Target, an N-acetyltransferase from Lactobacillus: MFTFYDPHQFFKEYDDNEQLIYHWSMDKIERTDGKVWAINHMFIAPNQNKEAVLDKNMALVMEFAKNTKLPIWPLDPLVVDYFQQHPEFHKVWYHRPAQATN

Starting nanobody, numbered sequentially like the target: EVQLVESGGGLVQPGGSLRLSCAASGFTVSRTIVGWFRQAPGQEREFVALIYPGGGRTDYEDSAKGRFTISRDNAKNTVYLQMNSLKPEDTGVYFCAALLRGPEDFPETFYWGQGTQVTVSS

This is the structural model for those sequences.
């Protein structure tokens, strides 16, 4: 099964002690000008390195954007902040808010 | 048990208005991203509007901006979509959706109501 084709994507990881590190999801949503990936709430356990978790998972998000040729609509504030700080994501950011960057 | 029950759809002439209601149970709408989507025959479900937790920030699809207003009544645990200046292309089944955590710490996903039919025709 090709993972890029499922319109509902779910991600989670446990550490070696079976404690949840993170979970999040994204959904393919129809907008007037085409489909987008909407990134839903990203949970990161409080004892985890937030930057490392975000770096790993946003690399996967970029892979989805590239392979599906669809932009990303971040609904979660952590992901919005990440996109603001990482210019490579500006090219895939669905209708990037001008106010959020400048 | 999570339930989303839409109501308020119907037949209306172009230029008319309708107010859709989404009565929610099993979660609190003021703490949840809740929205409206619509589906015309032979098409995929299209985003219409979202309302966010807290201060009630909203997002609208371009085709809805200026005509539709999403709102909520926290006391009734209900989300509304006020639709004005309706056009034939607004015809479809309107679904309420809430972004909720699934069982056993499953990540958040959209939970859908059953939909309410809106028909805009002369």
């Amino acid at each position: 099964m090709f993972t890029f084709y499922d319109p509902h994507q779910f991600f989670k990881e446990y550490d070696d002690n079976e404690q949840l590190i993170y979970h999040w999801s994204m959904d393919k949503i129809e907008r007037t000008d085409g489909k987008v990936w909407a990134i839903n709430h990203m949970f990161i356990a409080p004892n985890q390195n937030k930057e490392a978790v975000l770096d790993k998972n946003m690399a996967l998000v970029m892979e989805f954007a590239k392979n599906t040729k669809l932009p990303i609509w971040p609904l979660d504030p952590l992901v919005v902040d990440y996109f603001q700080q990482h210019p490579e994501f500006h090219k895939v950011w669905y209708h990037r808010p001008a106010q959020a960057t400048n | 048990e999570v339930q989303l029950v839409e109501s308020g759809g119907g037949l209306v002439q172009p230029g008319g208005s309708l107010r859709l209601s989404c009565a929610a149970s099993g979660f609190t709408v003021s703490r949840t991203i809740v929205g409206w989507f619509r589906q015309a025959p032979g098409q995929e479900r299209e985003f219409v509007a979202l309302i966010y937790p807290g201060g009630g920030r909203t997002d609208y699809e371009d085709s809805a901006k200026g005509r539709f207003t999403i709102s909520r009544d926290n006391a009734k645990n209900t989300v509304y979509l006020q639709m004005n200046s309706l056009k034939p292309e607004d015809t479809g089944v309107y679904f309420c959706a809430a972004l909720l955590r699934g069982p056993e710490d499953f990540p958040e996903t959209f939970y859908w109501g059953q939909g309410t039919q809106v028909t805009v025709s002369s």

Every structure and every judgment of binding here comes from computation, and none from experiment.

The first variant changed P to T at position 107 and E to I at position 108, both in the nanobody's CDR3 loop, and came out far behind the starting design in the prediction. P107 had nestled against the target's F10, H23, W24 and S25, while E108 lay against target H41 and hydrogen-bonded through its backbone to S25. The variant could not be placed reliably on the target. Losing proline's rigid ring may have loosened the loop, but the two mutations were not tested apart.

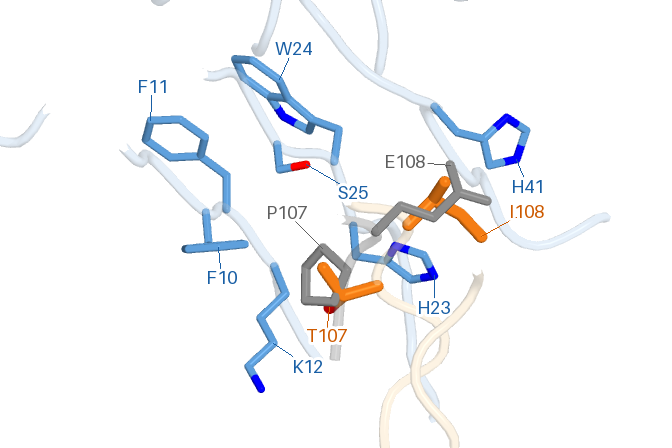
P to T at position 107 and E to I at position 108 near target F10, H23, W24, S25 and H41, with old side chains gray, new ones orange and target residues blue. In every panel, a dashed line is a polar contact in that particular model; the text goes by what most predictions agree on, which may be fewer bonds.

Pairing L to I at position 99, also in CDR3, with E to I at position 108 left the next variant behind the start. L99 had rested against the target's N40. With no dependable model of the new complex, the contacts offered no explanation, although isoleucine branches next to the backbone and may have fitted poorly at either site.

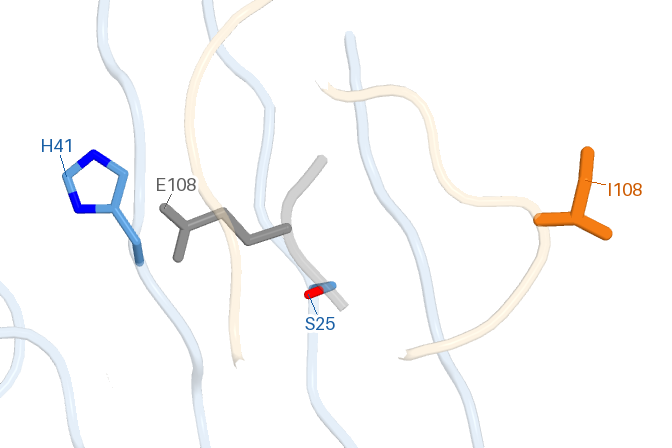
E to I at position 108, overlaid on the earlier pose beside target S25 and H41.

With L to W at position 50 in CDR2 and F to W at position 110 in CDR3, the design came out far ahead in the prediction and became the current lead. W50 kept leucine's contacts with the target's W73 and L75 and also reached I29. Position 110 exchanged target I29 for D27, and the binder's E108 gained a hydrogen bond to the backbone of target H41. The larger rings plausibly filled the interface more completely, though neither could be credited alone.

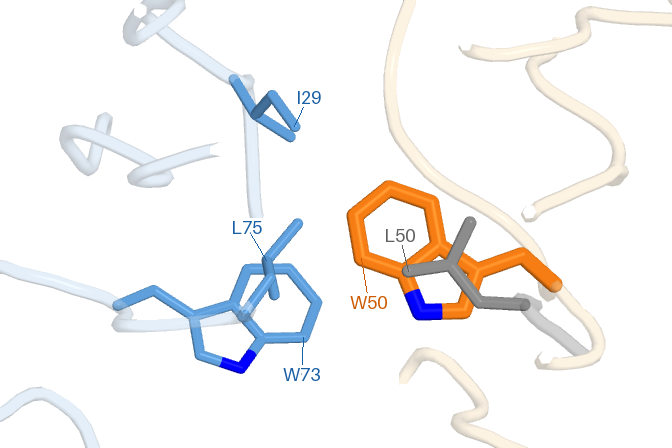
L to W at position 50, with target I29, W73 and L75.

A variant carrying L to Y at position 99 and W to Y at position 110 fell far behind the current lead. The original residues had met the target's N40 and D27, respectively, and no trustworthy arrangement emerged for their replacements. Tyrosine may have been too bulky at 99, a poor substitute for the broad indole ring at 110, or both.

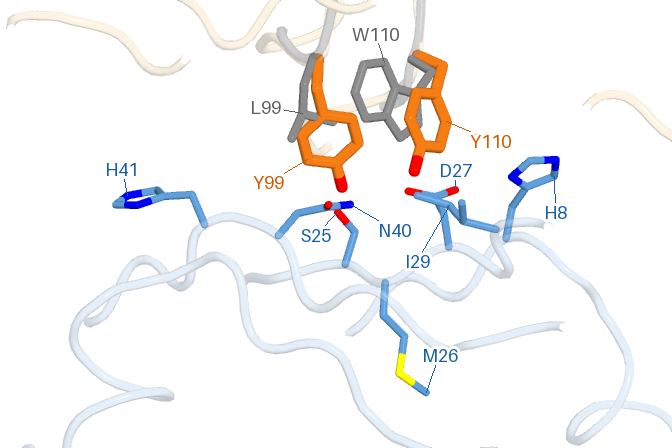
L to Y at position 99 and W to Y at position 110, overlaid on the earlier pose near target D27, I29, N40 and H41.

On its own, L to T at position 99 put the design far behind in the prediction. Where leucine had lain against the target's N40, threonine offered a shorter, more polar side chain, and the complex became uncertain. This single mutation suggested that L99 mattered more than its modest contact implied.

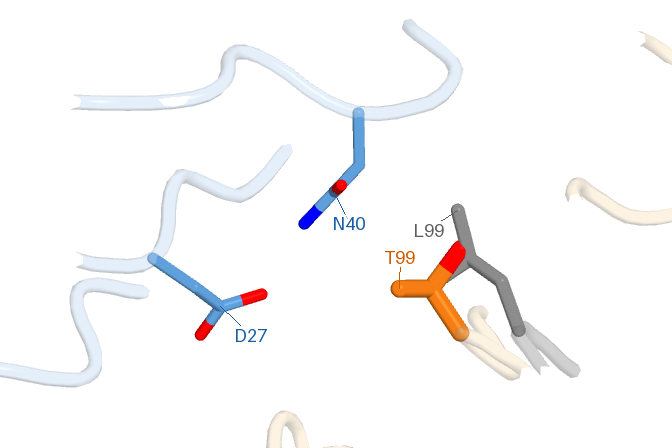
L to T at position 99, with target D27 and N40.

Changing T to V at position 109 in CDR3 left the prediction about level, and the mutation was not kept. Valine touched the target's F10 as threonine had, and the binder's P107 picked up a contact with target S25. Since the two side chains have nearly the same shape, threonine's hydroxyl appeared to contribute little.

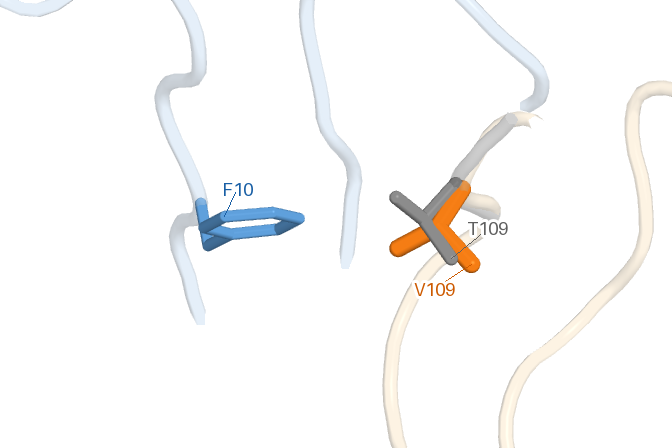
T to V at position 109, with target F10.

The variant with L to M at position 99 finished far behind the current lead. It had no well-defined position on the target, so the fate of the contact with target N40 was unknown. Methionine is hydrophobic like leucine but unbranched and more flexible, which suggested that this site depended on shape as well as nonpolar character.

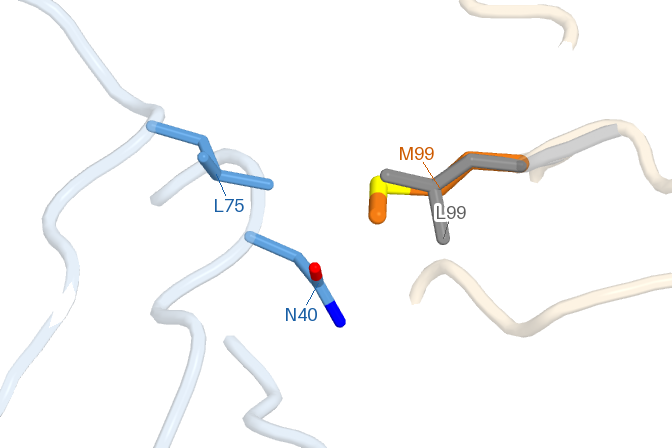
L to M at position 99, overlaid on the earlier pose near target N40 and L75.

Together, I to N at position 33 in CDR1 and F to D at position 106 in CDR3 came out far behind. In the current lead, I33 leaned on the target's L75, whereas F106 only grazed target H23. The variant yielded no reliable complex. One possible cost was placing a polar amide where isoleucine had made a hydrophobic contact.

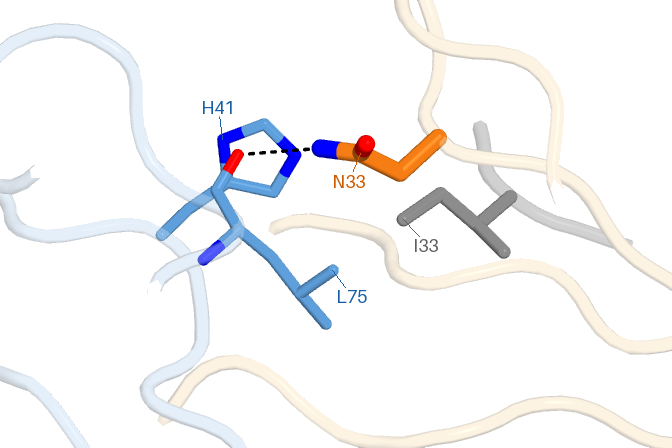
I to N at position 33, with target H41 and L75.

Made alone, F to D at position 106 came out ahead in the prediction and was carried forward. A ring that had hardly engaged the target's H23 gave way to a carboxylate that formed a salt bridge with target K12. Nearby, the binder's P107 gained contact with target S25, and its T109 lost contact with target F10. The new charge pair was the likely source of the gain, and the result pointed to the mutation at 33 as the liability in the preceding variant.

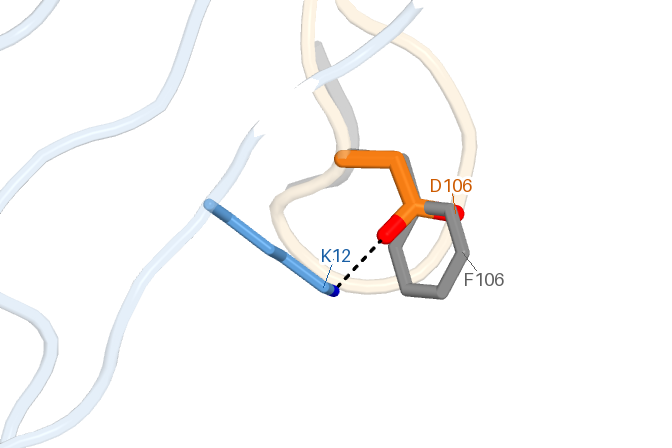
F to D at position 106, with target K12.

Two CDR3 mutations, R to H at position 101 and P to S at position 107, placed the next variant behind the current lead. R101 had both pressed against and hydrogen-bonded to the target's H23, which histidine only brushed. Serine retained target W24 but gave up F10, H23 and S25. The binder's D105 also lost its backbone hydrogen bond to target H23, and D106 traded its salt bridge with target K12 for contact with H23. The disturbance thus seemed to spread along the loop.

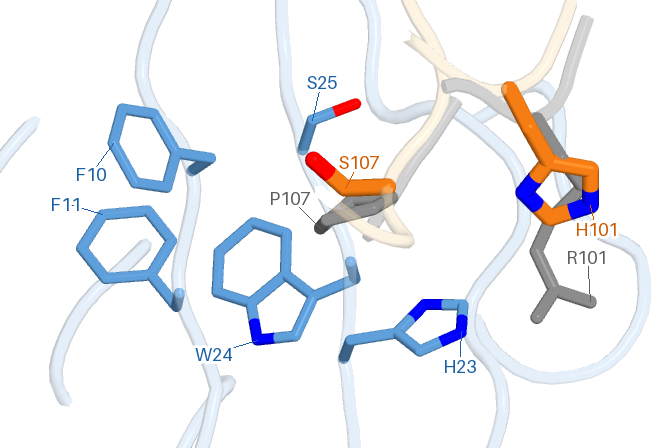
R to H at position 101 and P to S at position 107, with target F10, H23, W24 and S25.

Combining W to L at position 50 with L to I at position 99 also came out behind in the prediction. Leucine at 50 still met the target's W73 and L75 but no longer reached I29, while I99 stayed against target N40. The binder's E108 lost its hydrogen bond to the backbone of target H41. New contacts from D105 to target Y14, including a hydrogen bond, and from T109 to target F10 evidently did not compensate.

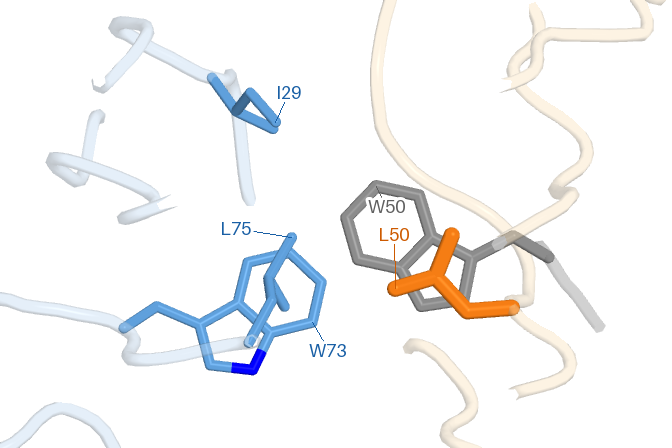
W to L at position 50, with target I29, W73 and L75.

The mutation of D to W at position 59 in CDR2 dropped the design far behind the current lead. Aspartate had sat against the target's W73, and the variant could not be positioned with any certainty. An aromatic neighbor does not guarantee room for stacking, and a second indole may simply have crowded this site.

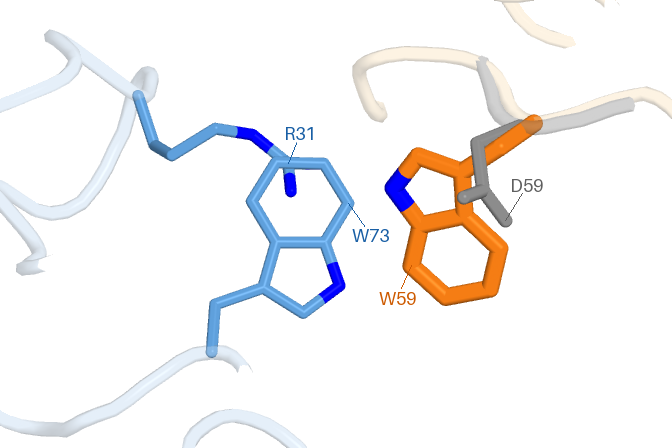
D to W at position 59, overlaid on the earlier pose beside target R31 and W73.

With P to Y at position 107 and W to H at position 110, the variant came out far behind. Proline had fitted against the target's F10 and the strand from H23 to S25, and tryptophan against target D27. No credible complex remained to inspect. A large ring in proline's compact site and a smaller, more polar ring at 110 were both plausible causes.

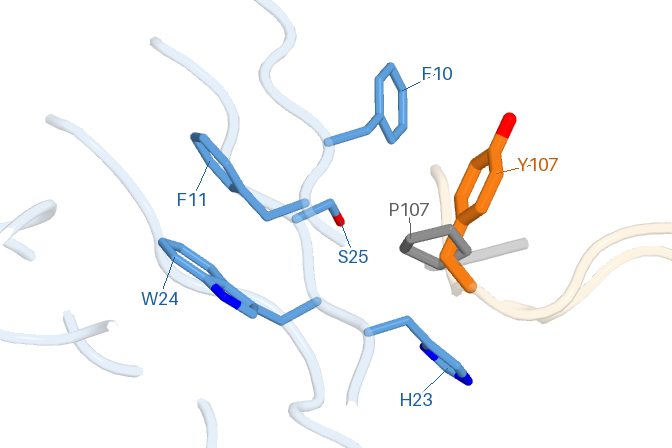
P to Y at position 107, with target F10, H23, W24 and S25.

The prediction put R to N at position 101 with D to N at position 105 far behind the current lead. Both CDR3 residues had hydrogen-bonded to the target's H23, D105 through its backbone, and the variant's placement was unresolved. Asparagine may have been too short to stand in for arginine. A backbone bond could in principle survive the change at 105, so that mutation's role was less clear.

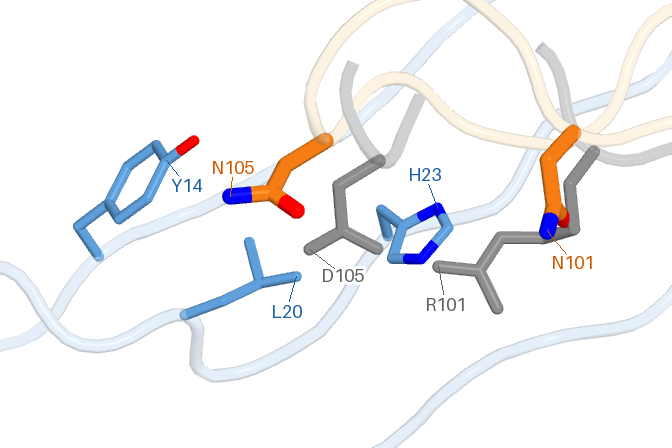
R to N at position 101 and D to N at position 105, with target Y14, L20 and H23.

The single mutation R to K at position 101 came out behind. Lysine preserved the positive charge but made no persistent contact with the target, whereas arginine had lain against target H23 and hydrogen-bonded to it. Arginine's reach and flat guanidinium group therefore seemed to supply something that charge alone could not.

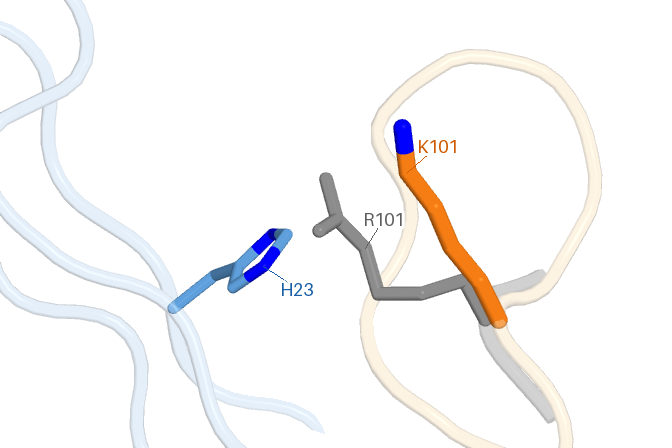
R to K at position 101, with target H23.

A variant with W to M at position 50 and T to R at position 109 moved ahead in the prediction and became the current lead. Methionine kept contact with the target's W73 while giving up I29 and L75. T109 had only skimmed target H8, but arginine settled against target F10, where its long, cationic side chain could suit an aromatic ring. That contact may have outweighed the losses at 50, or flexible methionine may itself have fitted better. Neither mutation was tested alone.

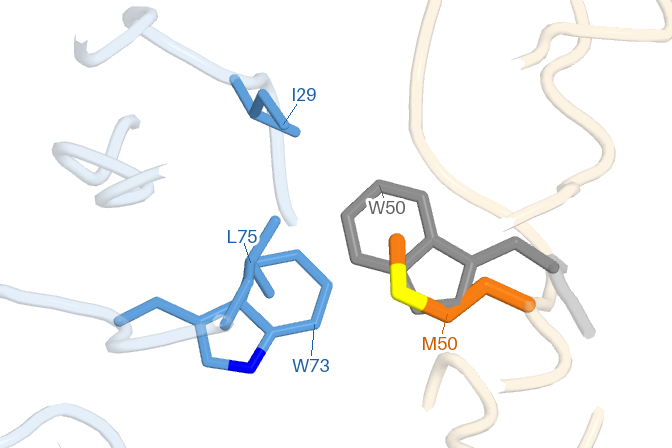
W to M at position 50, with target I29, W73 and L75.

Changing E to W at position 108 left the design behind the current lead. Tryptophan preserved the backbone hydrogen bond to the target's S25 and still lay against H41, but lacked glutamate's hydrogen bonds to that histidine and its backbone. The binder's R101 also stopped resting on target H23. Added contacts from M50 to target L75 and from L99 to target H41 apparently could not make up for these losses.

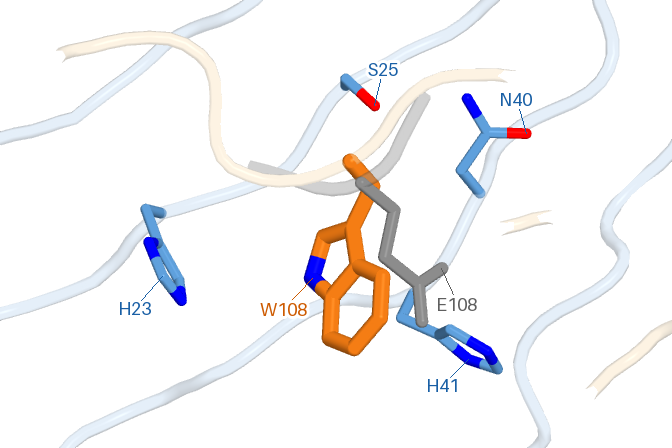
E to W at position 108, with target H23, S25, N40 and H41.

The pair I to H at position 33 and E to L at position 108 came out far behind in the prediction. Position 33 exchanged its contact with the target's H41 for a hydrogen bond to the backbone of target L75. Leucine, like tryptophan, kept the backbone bond to target S25 and touched H41 without hydrogen-bonding to it, and the binder's R101 again lost its packing against target H23. This fitted a preference for glutamate at 108, although the histidine at 33 may have shared the blame.

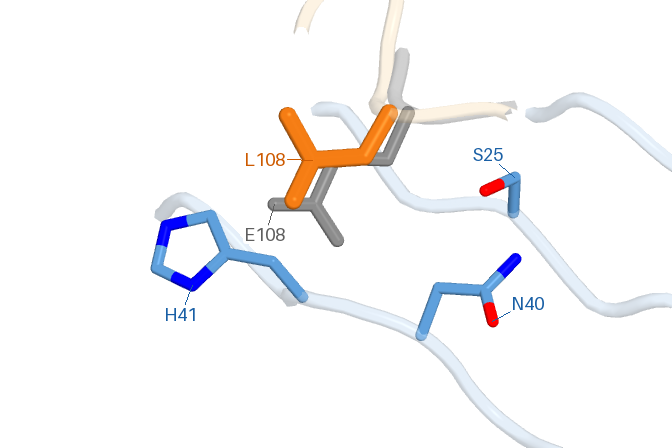
E to L at position 108, with target S25, N40 and H41.

The best design overall differed from the start by L to M at position 50, F to D at position 106, T to R at position 109 and F to W at position 110. It came out far ahead of the start in the prediction, with a confidently modelled interface.

Final nanobody: EVQLVESGGGLVQPGGSLRLSCAASGFTVSRTIVGWFRQAPGQEREFVAMIYPGGGRTDYEDSAKGRFTISRDNAKNTVYLQMNSLKPEDTGVYFCAALLRGPEDDPERWYWGQGTQVTVSS

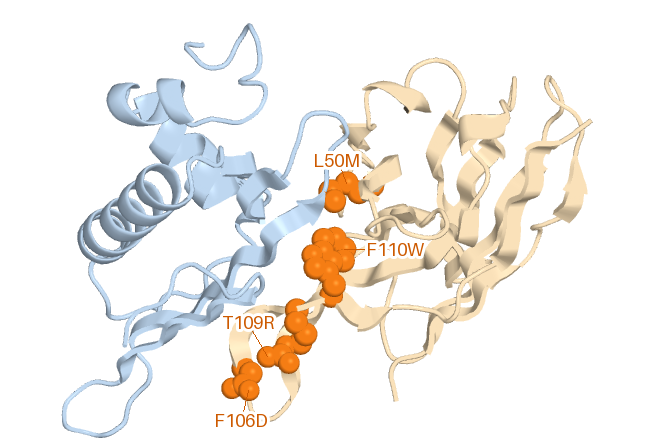
The whole final complex, with the target pale blue, the nanobody pale orange and the side chains that differ from the start as orange spheres.

Taken together, the predictions favored a CDR3 closely matched to the target's strands in both shape and polarity. Its polar anchors were arginine at 101 and the backbone of 105 against target H23, aspartate at 106 opposite target K12, and glutamate at 108 hydrogen-bonded to target H41 and, through its backbone, S25. Its shape came from leucine at 99 against target N40 and compact proline at 107 against target F10, H23 and W24. Arginine at 109 on target F10, tryptophan at 110 over target D27 and I29, and methionine or tryptophan at 50 beside target W73 were also favored, though only as parts of paired mutations.

The framework, which was never varied, supplied much of the remaining modelled interface. F37 met target I29, F47 paired its backbone with target E30 and lay against R31 and W73, and E44 and E61 formed salt bridges with target K35 and R31, respectively. Single mutations argued against threonine or methionine at 99, lysine at 101, and tryptophan at 59 or 108. Paired mutations argued, less directly, against replacing P107, putting aliphatic residues at 108 or making position 33 polar.